Side-chain requirements for a minibinder against a bacterial plasmid stabilization protein

The site on this bacterial plasmid stabilization protein poses a problem of mixed chemistry. Nonpolar side chains on its helices and strands lie among lysines and glutamates, so a binder must cover oily surface without stranding charged groups away from water. All structures here, and every gain, loss or lack of change in binding, are estimated by computation rather than measured.

Target sequence: MYEILLERQAEKDLKRLPPVIFARIISHLKGLAENPKPVGCRKIVGAEYDWRIRVGDYRIIYELDDKLHTVKVWRIKHRREAYR

Starting binder, a helical chain of 92 residues: QEPKEKFASSKNPAYQSMMETLFSIAVLLDELEKSGKSKKEKKELKKLAKKKKKKYEKKSSKGKASKELKELAASLFKNMTKAVEEVVKASQ

Predicted starting complex, target first:
């Protein structure tokens, strides 16, 4: 299993989520610990190690390290705030 | 692009315990929403979620969790508690 680590900005993103969305995001983070490349994941162009999955109107942006078995979550953003 | 720094160590047991506890509650909440469980079962979920949170807090107070980690956990569990309350209330 992969270890889920939150970057400081991702921590702030989580704190501001609507409660039910927050719980859904946490459930998807558990899924990443079990499989960091789920169906529908996409690698972000121009970022060496960054990946993205969709959860409703939100995106979880994360860095995958297969050697350390870690998923480092950078951002949890609404689709309208998505990584440019 | 700014450097990505200040990730928590993968060997921080209090941090991992926090995440595992949050995961556990989220899974219970998902199961409740999928199953259409009764009012009684929803009350039991609320009690179980509270018990899991308290178990983490007891373990965290015995460990060497930093003040910063304790504040983060408090914030995330507060939001999770609200999520549980919303699901229980919406199903009445």
């Amino acid at each position: 299993m992969y270890e889920i680590l939150l970057e400081r900005q991702a921590e702030k993103d989580l704190k501001r989520l609507p409660p039910v969305i927050f719980a859904r995001i946490i459930s998807h983070l558990k899924g990443l610990a079990e499989n960091p490349k789920p169906v529908g994941c996409r690698k972000i162009v121009g970022a060496e190690y960054d990946w993205r999955i969709r959860v409703g109107d939100y995106r979880i942006i994360y860095e995958l390290d297969d050697k350390l078995h870690t998923v480092k979550v950078w951002r949890i953003k609404h689709r309208r705030e998505a990584y440019r | 692009q700014e450097p990505k720094e200040k990730f928590a160590s993968s060997k921080n047991p209090a941090y991992q315990s926090m995440m595992e506890t949050l995961f556990s509650i989220a899974v219970l909440l998902d199961e409740l929403e999928k199953s259409g469980k009764s009012k009684k079962e929803k009350k039991e979920l609320k009690k179980l979620a509270k018990k899991k949170k308290k178990k983490y807090e007891k373990k965290s107070s015995k460990g060497k969790a930093s003040k910063e980690l304790k504040e983060l956990a408090a914030s995330l569990f507060k939001n999770m508690t609200k999520a549980v309350e919303e699901v229980v209330k919406a199903s009445q």

Edits always refer to the binder. Each variant is made from, and compared with, the current lead, initially the starting design.

In p.Lys4Phe/p.Ala8Lys/p.Glu68Asn/p.Ala83Leu, the original Lys4 forms a salt bridge with target Asp50 and touches Trp74, Ala83 meets target Pro19, and the other two make no lasting contact. The edits leave the predicted hold on the target much looser. Phe4 lies against target Lys72 and Trp74, and Leu83 still meets Pro19, but the salt bridge and the hydrogen bond from binder Asp30 to target Ser27 disappear. These polar losses may contribute.

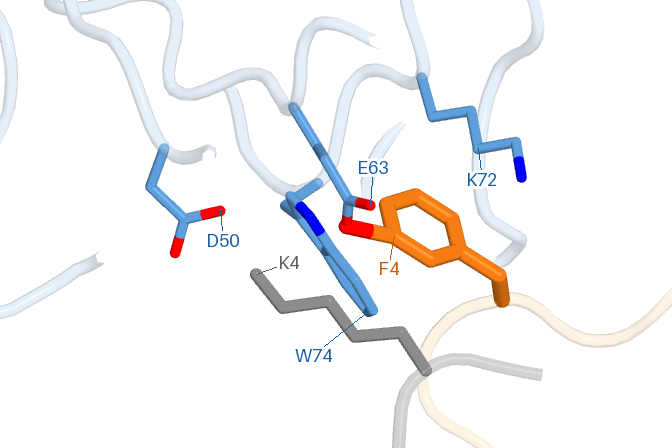
The p.Lys4Phe edit near target Asp50, Lys72 and Trp74, with the old side chain gray, the new one orange and target residues blue. In every panel, a dashed line is a polar contact in that particular model; the text counts only contacts that most of the models share.

Variant p.Leu32Ile/p.Leu76Phe/p.Glu86Gln replaces the noncontacting Leu32, along with Leu76, which touches target Phe22, and Glu86, which touches target Pro19 and Val20. Predicted affinity is higher, and this becomes the current lead. Phe76 spans target Leu6, Glu11, Leu14, Lys15 and Phe22, while the other positions' contacts are unchanged. The ring plausibly covers nonpolar surface beyond leucine's reach, although its contribution is not isolated.

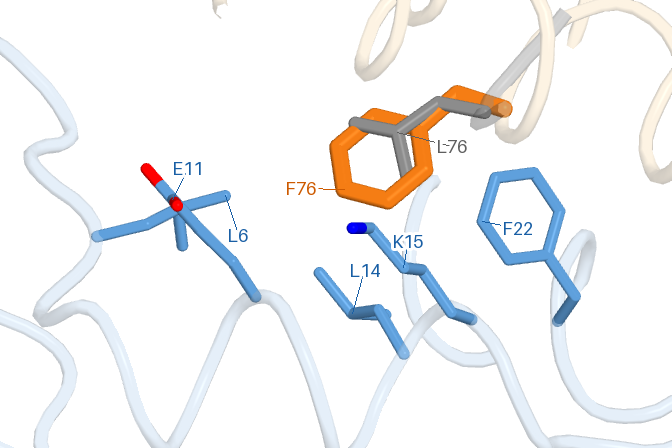
The p.Leu76Phe edit among target Leu6, Glu11, Leu14, Lys15 and Phe22.

With p.Tyr15Glu/p.Phe23Gln/p.Asp30Asn/p.Asn79Ser, the residues replaced are Tyr15, against target Leu6; Phe23, against target Ile4, Ile26, Leu29 and Lys30; Asp30, bonded to target Ser27; and Asn79, which touches target Phe22 and hydrogen-bonds to the Leu17 backbone. Predicted binding strength shrinks sharply, and no reliable complex emerges. Polar groups probably substitute poorly for rings facing nonpolar surface.

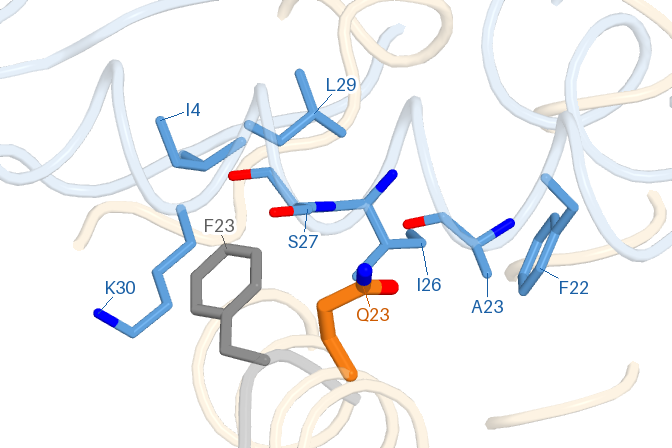
The p.Phe23Gln edit near target Ile4, Ile26, Leu29 and Lys30, overlaid on the earlier pose.

Variant p.Leu22Val/p.Phe23Gln/p.Leu72Ile also replaces Phe23, together with Leu22, against target Ile26, and Leu72, against target Glu11. The combination is predicted to be unfavorable. Val22 adds target Phe22, but Gln23 loses target Ile4 and Leu29, Ile72 only grazes its neighbors, and binder Glu68 approaches the like-charged target Glu11. Thinner packing and repulsion are both plausible causes.

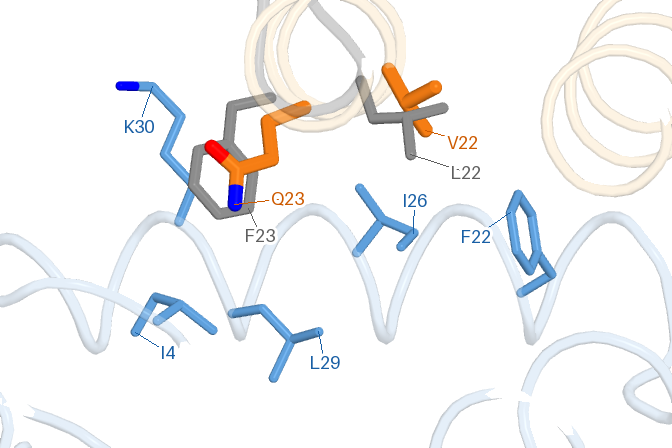
The p.Phe23Gln/p.Leu22Val edits near target Ile4, Phe22, Ile26 and Leu29.

In p.Tyr15Ile/p.Leu22Tyr/p.Ala26Gln/p.Leu72Arg, the old residues touch target Leu6, Ile26, the Ile26–Ser27 pair and Glu11, respectively. The modelled grip is far looser. The binder adopts a different pose, with Tyr22 hydrogen-bonded to target Asp50, Gln26 against target Ile44, and Ile15 and Arg72 disengaged. The larger side chains may not fit the original arrangement.

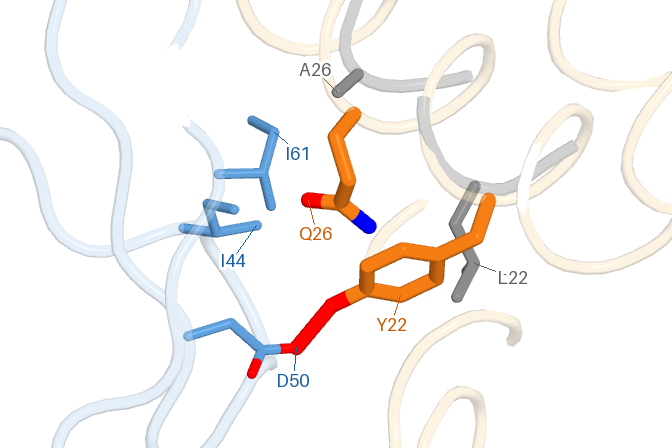
The p.Ala26Gln/p.Leu22Tyr edits near target Ile44, Asp50 and Ile61, with the old binder overlaid on the new pose.

Variant p.Ala26Met/p.Phe76Gly/p.Asn79Ser/p.Ala83Ile alters Ala26 beside target Ile26 and Ser27, Phe76 and Asn79 over target Phe22, and Ala83 at target Pro19. Computed affinity is much lower, with no dependable placement of the binder. Glycine removes a broadly contacting ring and tends to destabilize helices, either of which could matter.

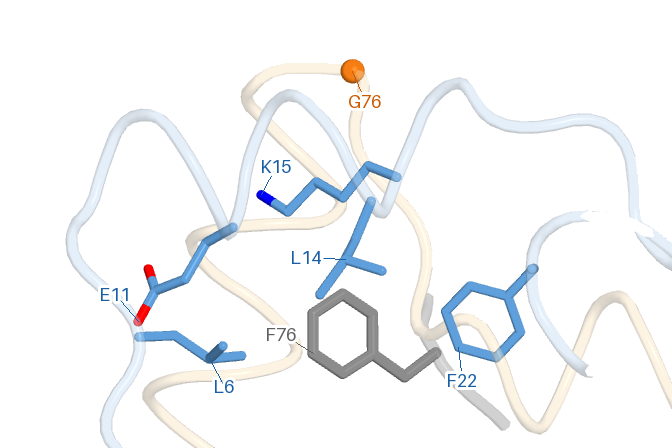
The p.Phe76Gly edit near target Leu6, Leu14 and Phe22, overlaid on the earlier pose.

For p.Gln16Val/p.Met19Tyr/p.Gln86Tyr, the starting contacts are a hydrogen bond from Gln16 to target Glu3, Met19 against target Leu6, and Gln86 against target Pro19 and Val20. The expected strength of binding falls steeply, and the pose is uncertain. Valine's side chain cannot hydrogen-bond, and tyrosine may crowd a space that suits flexible methionine.

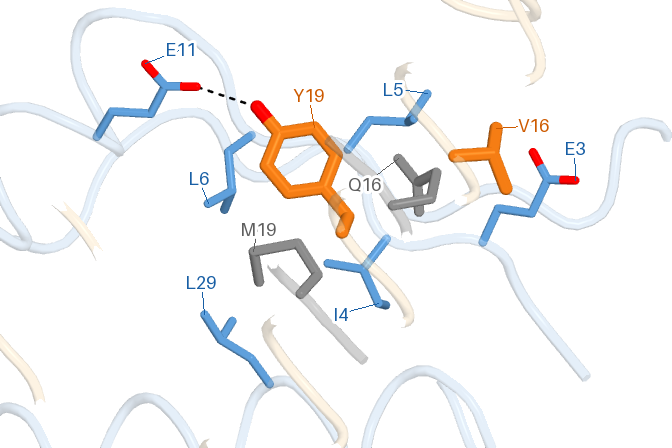
The p.Met19Tyr/p.Gln16Val edits near target Glu3, Ile4, Leu5 and Leu6.

Variant p.Phe7Asn/p.Phe76Gln/p.Ala83Tyr changes Phe76, Ala83 at target Pro19, and Phe7, which covers target Leu5, Leu6, Glu7, Lys72 and Trp74. The predicted effect is strongly unfavorable, and no trustworthy complex forms. Exchanging both rings for amides probably sacrifices nonpolar burial in separate parts of the site.

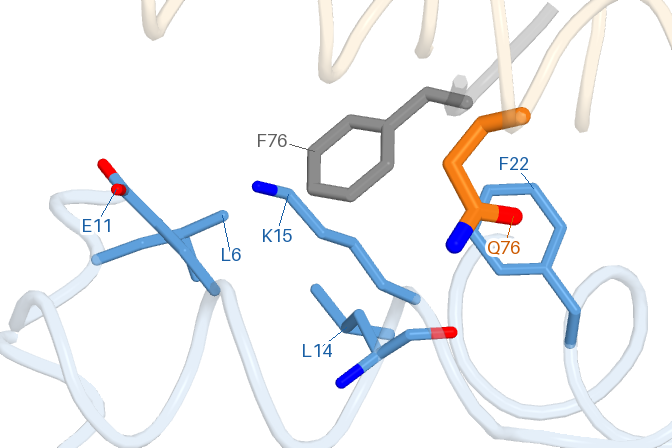
The p.Phe76Gln edit near target Leu6, Leu14 and Phe22, overlaid on the earlier pose.

In p.Lys6His/p.Lys53Ala/p.Ser60Ile/p.Asn79Leu, only Asn79 starts with lasting contacts, to target Phe22 and the Leu17 backbone. The predicted hold is tighter, and this variant becomes the current lead. Leu79 trades the hydrogen bond for packing across target Lys15, Pro19 and Phe22. His6 touches target Glu7 and Arg8 and bonds to the Arg8 backbone, while Ala53 and Ile60 remain uninvolved. Binder Ser10 and Gln16 gain backbone bonds to target Leu6 and Ile4, though Gln16 loses its bond to Glu3. Better nonpolar coverage and a more engaged strand edge may both help.

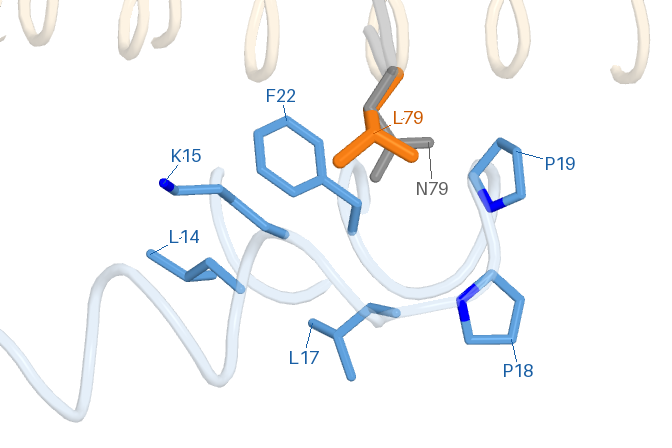
The p.Asn79Leu edit near target Lys15, Leu17, Pro19 and Phe22.

Variant p.Leu22Phe/p.Phe23His/p.Ala83Val replaces Leu22, now against target Phe22 and Ile26; Phe23, against target Ile26, Leu29 and Lys30; and Ala83, against target Pro19. Predicted affinity is far lower, and the binder's position is unresolved. Histidine is more polar than phenylalanine, and the other edits add bulk that may not fit.

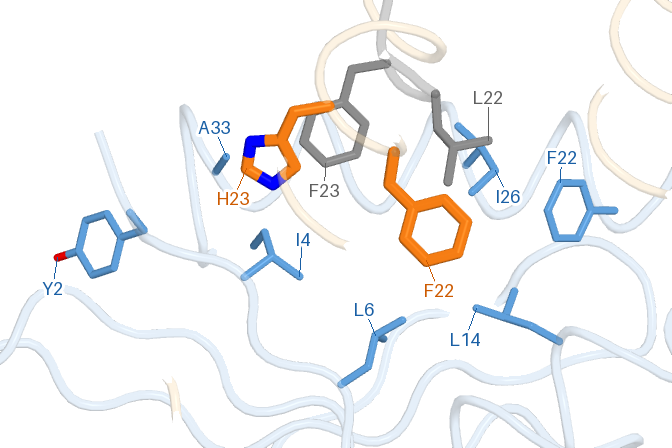
The p.Phe23His/p.Leu22Phe edits near target Ile4, Leu6, Phe22 and Ile26.

With p.Gln1Gly/p.Phe23Trp/p.Ala26Lys/p.Phe76Tyr, the edits fall on the noncontacting Gln1, Ala26 beside target Ser27, and the rings facing target Ile26 and Phe22. Computed binding strength shrinks. Trp23 retains only target Lys30, and Lys26 meets target Ala23 and Ser27. Tyr76 bonds to the backbone of target Glu11 but loses Leu6, and binder Phe7 leaves target Leu5 through Glu7. Aromatic character alone appears insufficient.

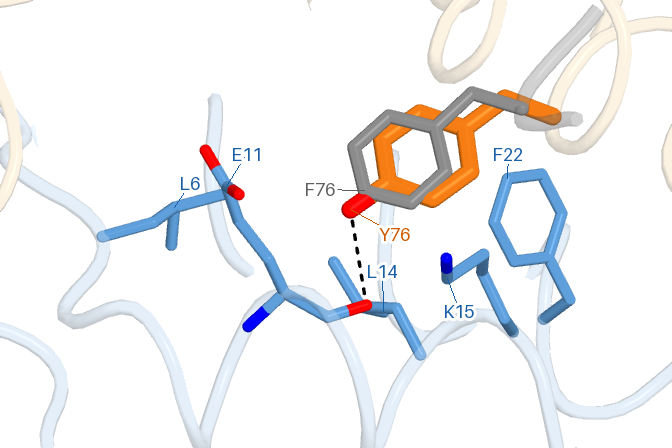
The p.Phe76Tyr edit among target Leu6, Glu11, Leu14 and Phe22.

In p.Ser10Pro/p.Phe23Tyr/p.Phe76Met/p.Leu79Val, Ser10 initially bonds to the backbone of target Leu6, Phe23 faces target Ile26, and Phe76 and Leu79 share target Lys15 and Phe22. The set is modelled as unfavorable. Tyr23 preserves the ring's contacts, but Pro10 loses the bond, Met76 and Val79 both release Lys15, and Met76 loses Leu6. Reduced reach is a likely contributor.

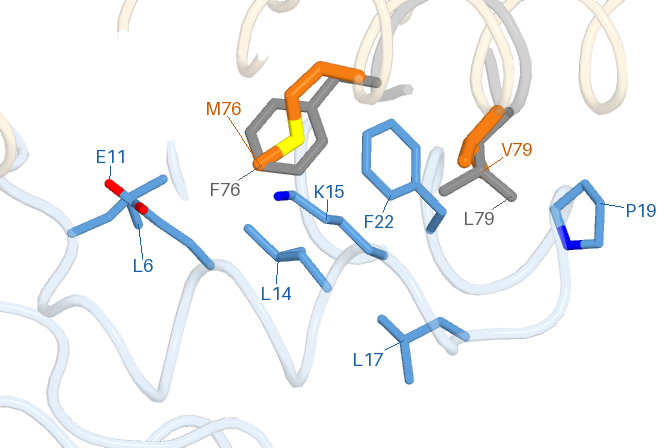
The p.Phe76Met/p.Leu79Val edits near target Leu6, Lys15, Pro19 and Phe22.

Variant p.Leu22Gln/p.Ala26Gly/p.Leu72Gln/p.Phe76Trp changes Leu22 and Phe76, both against target Phe22, Ala26 beside target Ser27, and Leu72 against target Glu11 and Lys15. The expected hold loosens greatly, without a credible docked structure. Polar replacements for the leucines and a glycine within a helix could each contribute.

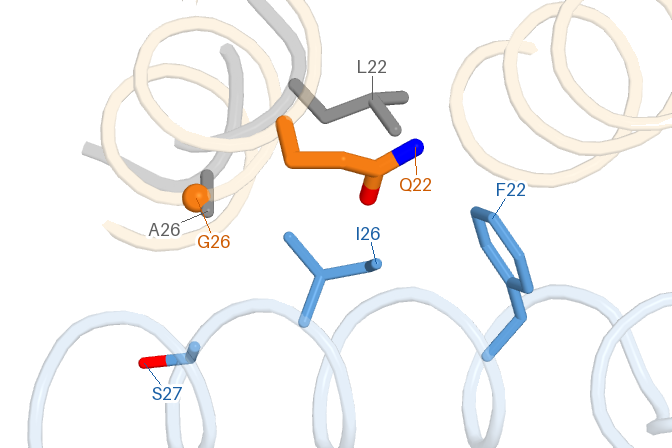
The p.Leu22Gln/p.Ala26Gly edits near target Phe22, Ile26 and Ser27, overlaid on the earlier pose.

In p.Pro3Glu/p.Phe23Val/p.Leu79Gln/p.Lys82Ile, Pro3 originally touches target Trp74, Phe23 reaches target Leu29, and Leu79 and Lys82 meet target Pro19. Predicted affinity is lower. Glu3 and Ile82 keep their partners, but Val23 falls short of Leu29. Gln79 gives up target Lys15 and Pro19 for backbone bonds to Leu14 and Leu17. Neither these bonds nor a new salt bridge from binder Glu33 to target Arg24 seems to repay the lost packing.

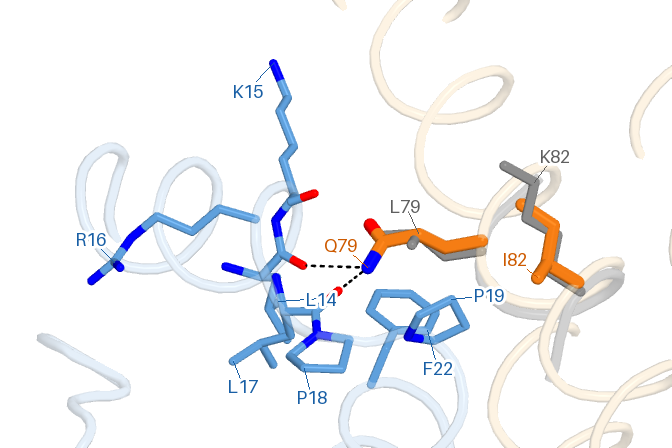
The p.Leu79Gln/p.Lys82Ile edits near target Leu14, Leu17, Pro19 and Phe22.

Variant p.Phe23Lys/p.Phe76Ile/p.Ala83Ile replaces the residues facing target Ile26, Phe22 and Pro19, respectively. Modelled binding strength drops markedly, and no pose can be trusted. Lysine brings charge toward nonpolar surface, and isoleucine probably lacks the reach of Phe76.

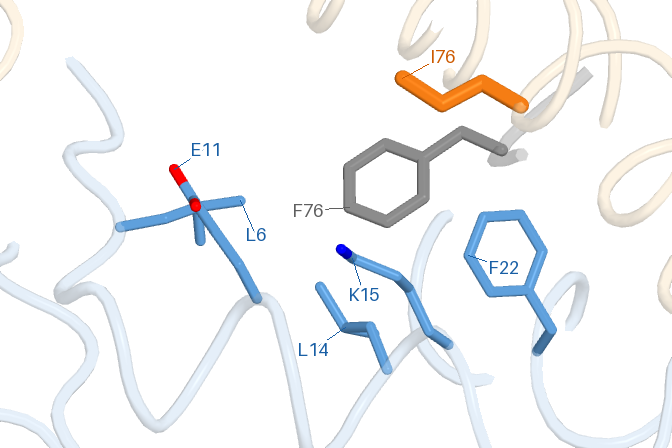
The p.Phe76Ile edit near target Leu6, Leu14 and Phe22, overlaid on the earlier pose.

In p.Lys11Pro/p.Glu68Asp/p.Leu72Ile/p.Phe76Val, Lys11 initially touches target Leu5, Glu68 forms a salt bridge with target Arg8, and Leu72 and Phe76 share target Lys15. The computed effect is unfavorable. Ile72 keeps its contacts, but Pro11 merely brushes target Glu3, Asp68 loses the bridge, and Val76 retains only target Phe22. Shorter side chains apparently cannot span these gaps.

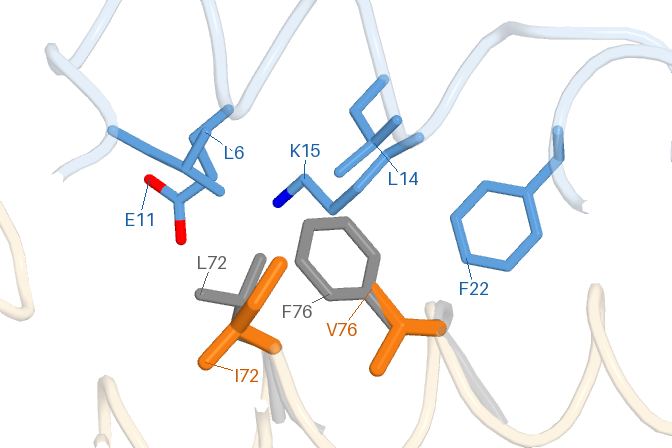
The p.Phe76Val/p.Leu72Ile edits near target Glu11, Leu14, Lys15 and Phe22.

Variant p.Gln1Met/p.Phe7Trp/p.Ser10Trp/p.Phe23Ile alters the noncontacting Gln1, Phe7 across the target strands, Ser10 at target Leu6, and Phe23 at target Ile26, Leu29 and Lys30. The predicted hold is looser. Trp7 loses target Val73 and Trp74, Trp10 has no lasting partner, and Ile23 loses Leu29. Binder Gln16 also lets go of target Glu3 and Ile4, suggesting that added bulk disturbs the strand edge.

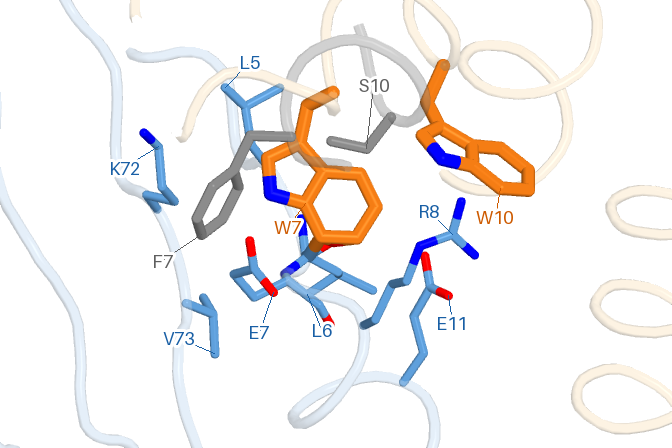
The p.Phe7Trp/p.Ser10Trp edits near target Leu5, Leu6, Lys72 and Val73.

In p.Pro3Leu/p.Leu22Lys/p.Phe23Leu/p.Leu29Ile, Pro3 starts against target Trp74, Leu22 and Phe23 share target Ile26, and Leu29 skims target Ala23. Expected affinity is much lower, with the binding mode left in doubt. Placing lysine against target Phe22 and Ile26 probably costs hydration, and leucine offers less surface than the ring it replaces.

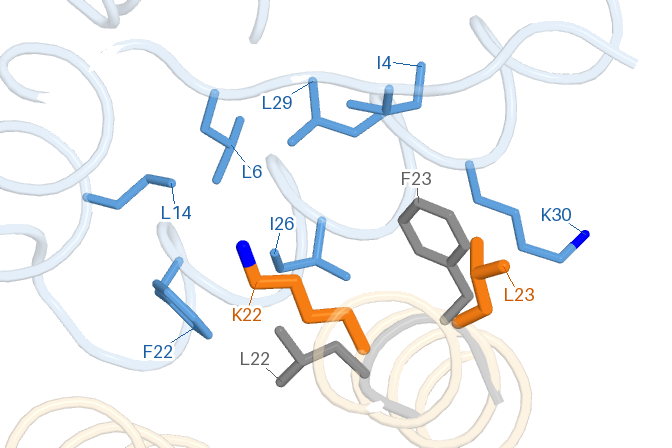
The p.Phe23Leu/p.Leu22Lys edits near target Phe22, Ile26 and Leu29, overlaid on the earlier pose.

Variant p.His6Lys/p.Phe7Pro/p.Phe76Trp/p.Met80Phe changes His6 at target Glu7 and Arg8, Phe7 on the target strands, Phe76 at target Phe22, and Met80 against target Phe22, Ala23 and Ile26. Predicted binding strength shrinks greatly. Lys6 scarcely reaches Glu7 and Pro7 disengages, whereas Trp76 and Phe80 keep most of their partners. The contacts point mainly to lost anchoring by the binder's first helix.

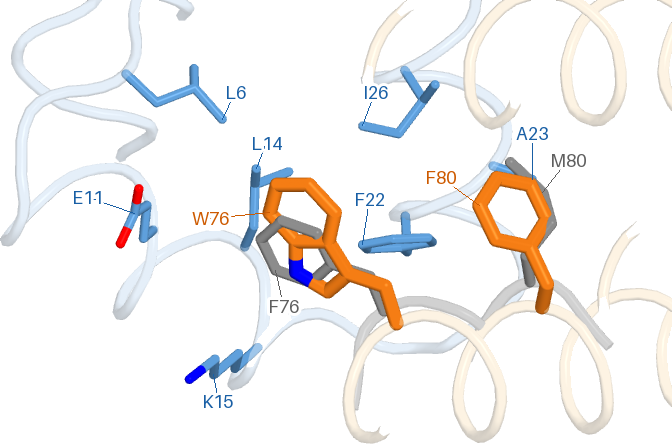
The p.Phe76Trp/p.Met80Phe edits near target Leu14, Phe22, Ala23 and Ile26.

The best design overall combines p.Leu32Ile/p.Leu76Phe/p.Glu86Gln with p.Lys6His/p.Lys53Ala/p.Ser60Ile/p.Asn79Leu. It is predicted to bind far more strongly than the starting design, and its interface is modelled with confidence.

Final sequence: QEPKEHFASSKNPAYQSMMETLFSIAVLLDEIEKSGKSKKEKKELKKLAKKKAKKYEKKISKGKASKELKELAASFFKLMTKAVEQVVKASQ

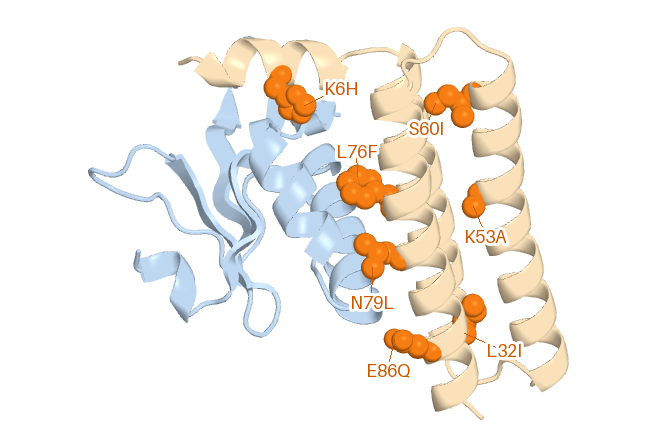
The final complex, with the target pale blue, the binder pale orange and side chains that differ from the start as orange spheres.

Because edits always come in groups, individual preferences remain inferences. The predictions favor phenylalanine at three binder positions: Phe7 on the target strands around Leu5 and Trp74, Phe23 against target Ile26, Leu29 and Lys30, and Phe76 among target Leu6, Leu14, Lys15 and Phe22. Binder Leu22, Leu79 and Met80 complete a nonpolar cover over target Phe22. At the margins, the favored design has His6, Ser10 and Gln16 hydrogen-bonding to the target backbone, Glu68 reaching target Arg8, and small alanines at 26 and 83. The predictions argue against charged or polar residues in the nonpolar center, smaller or larger substitutes for the three rings, extra bulk at those alanines, and new prolines or glycines within the contacting helices.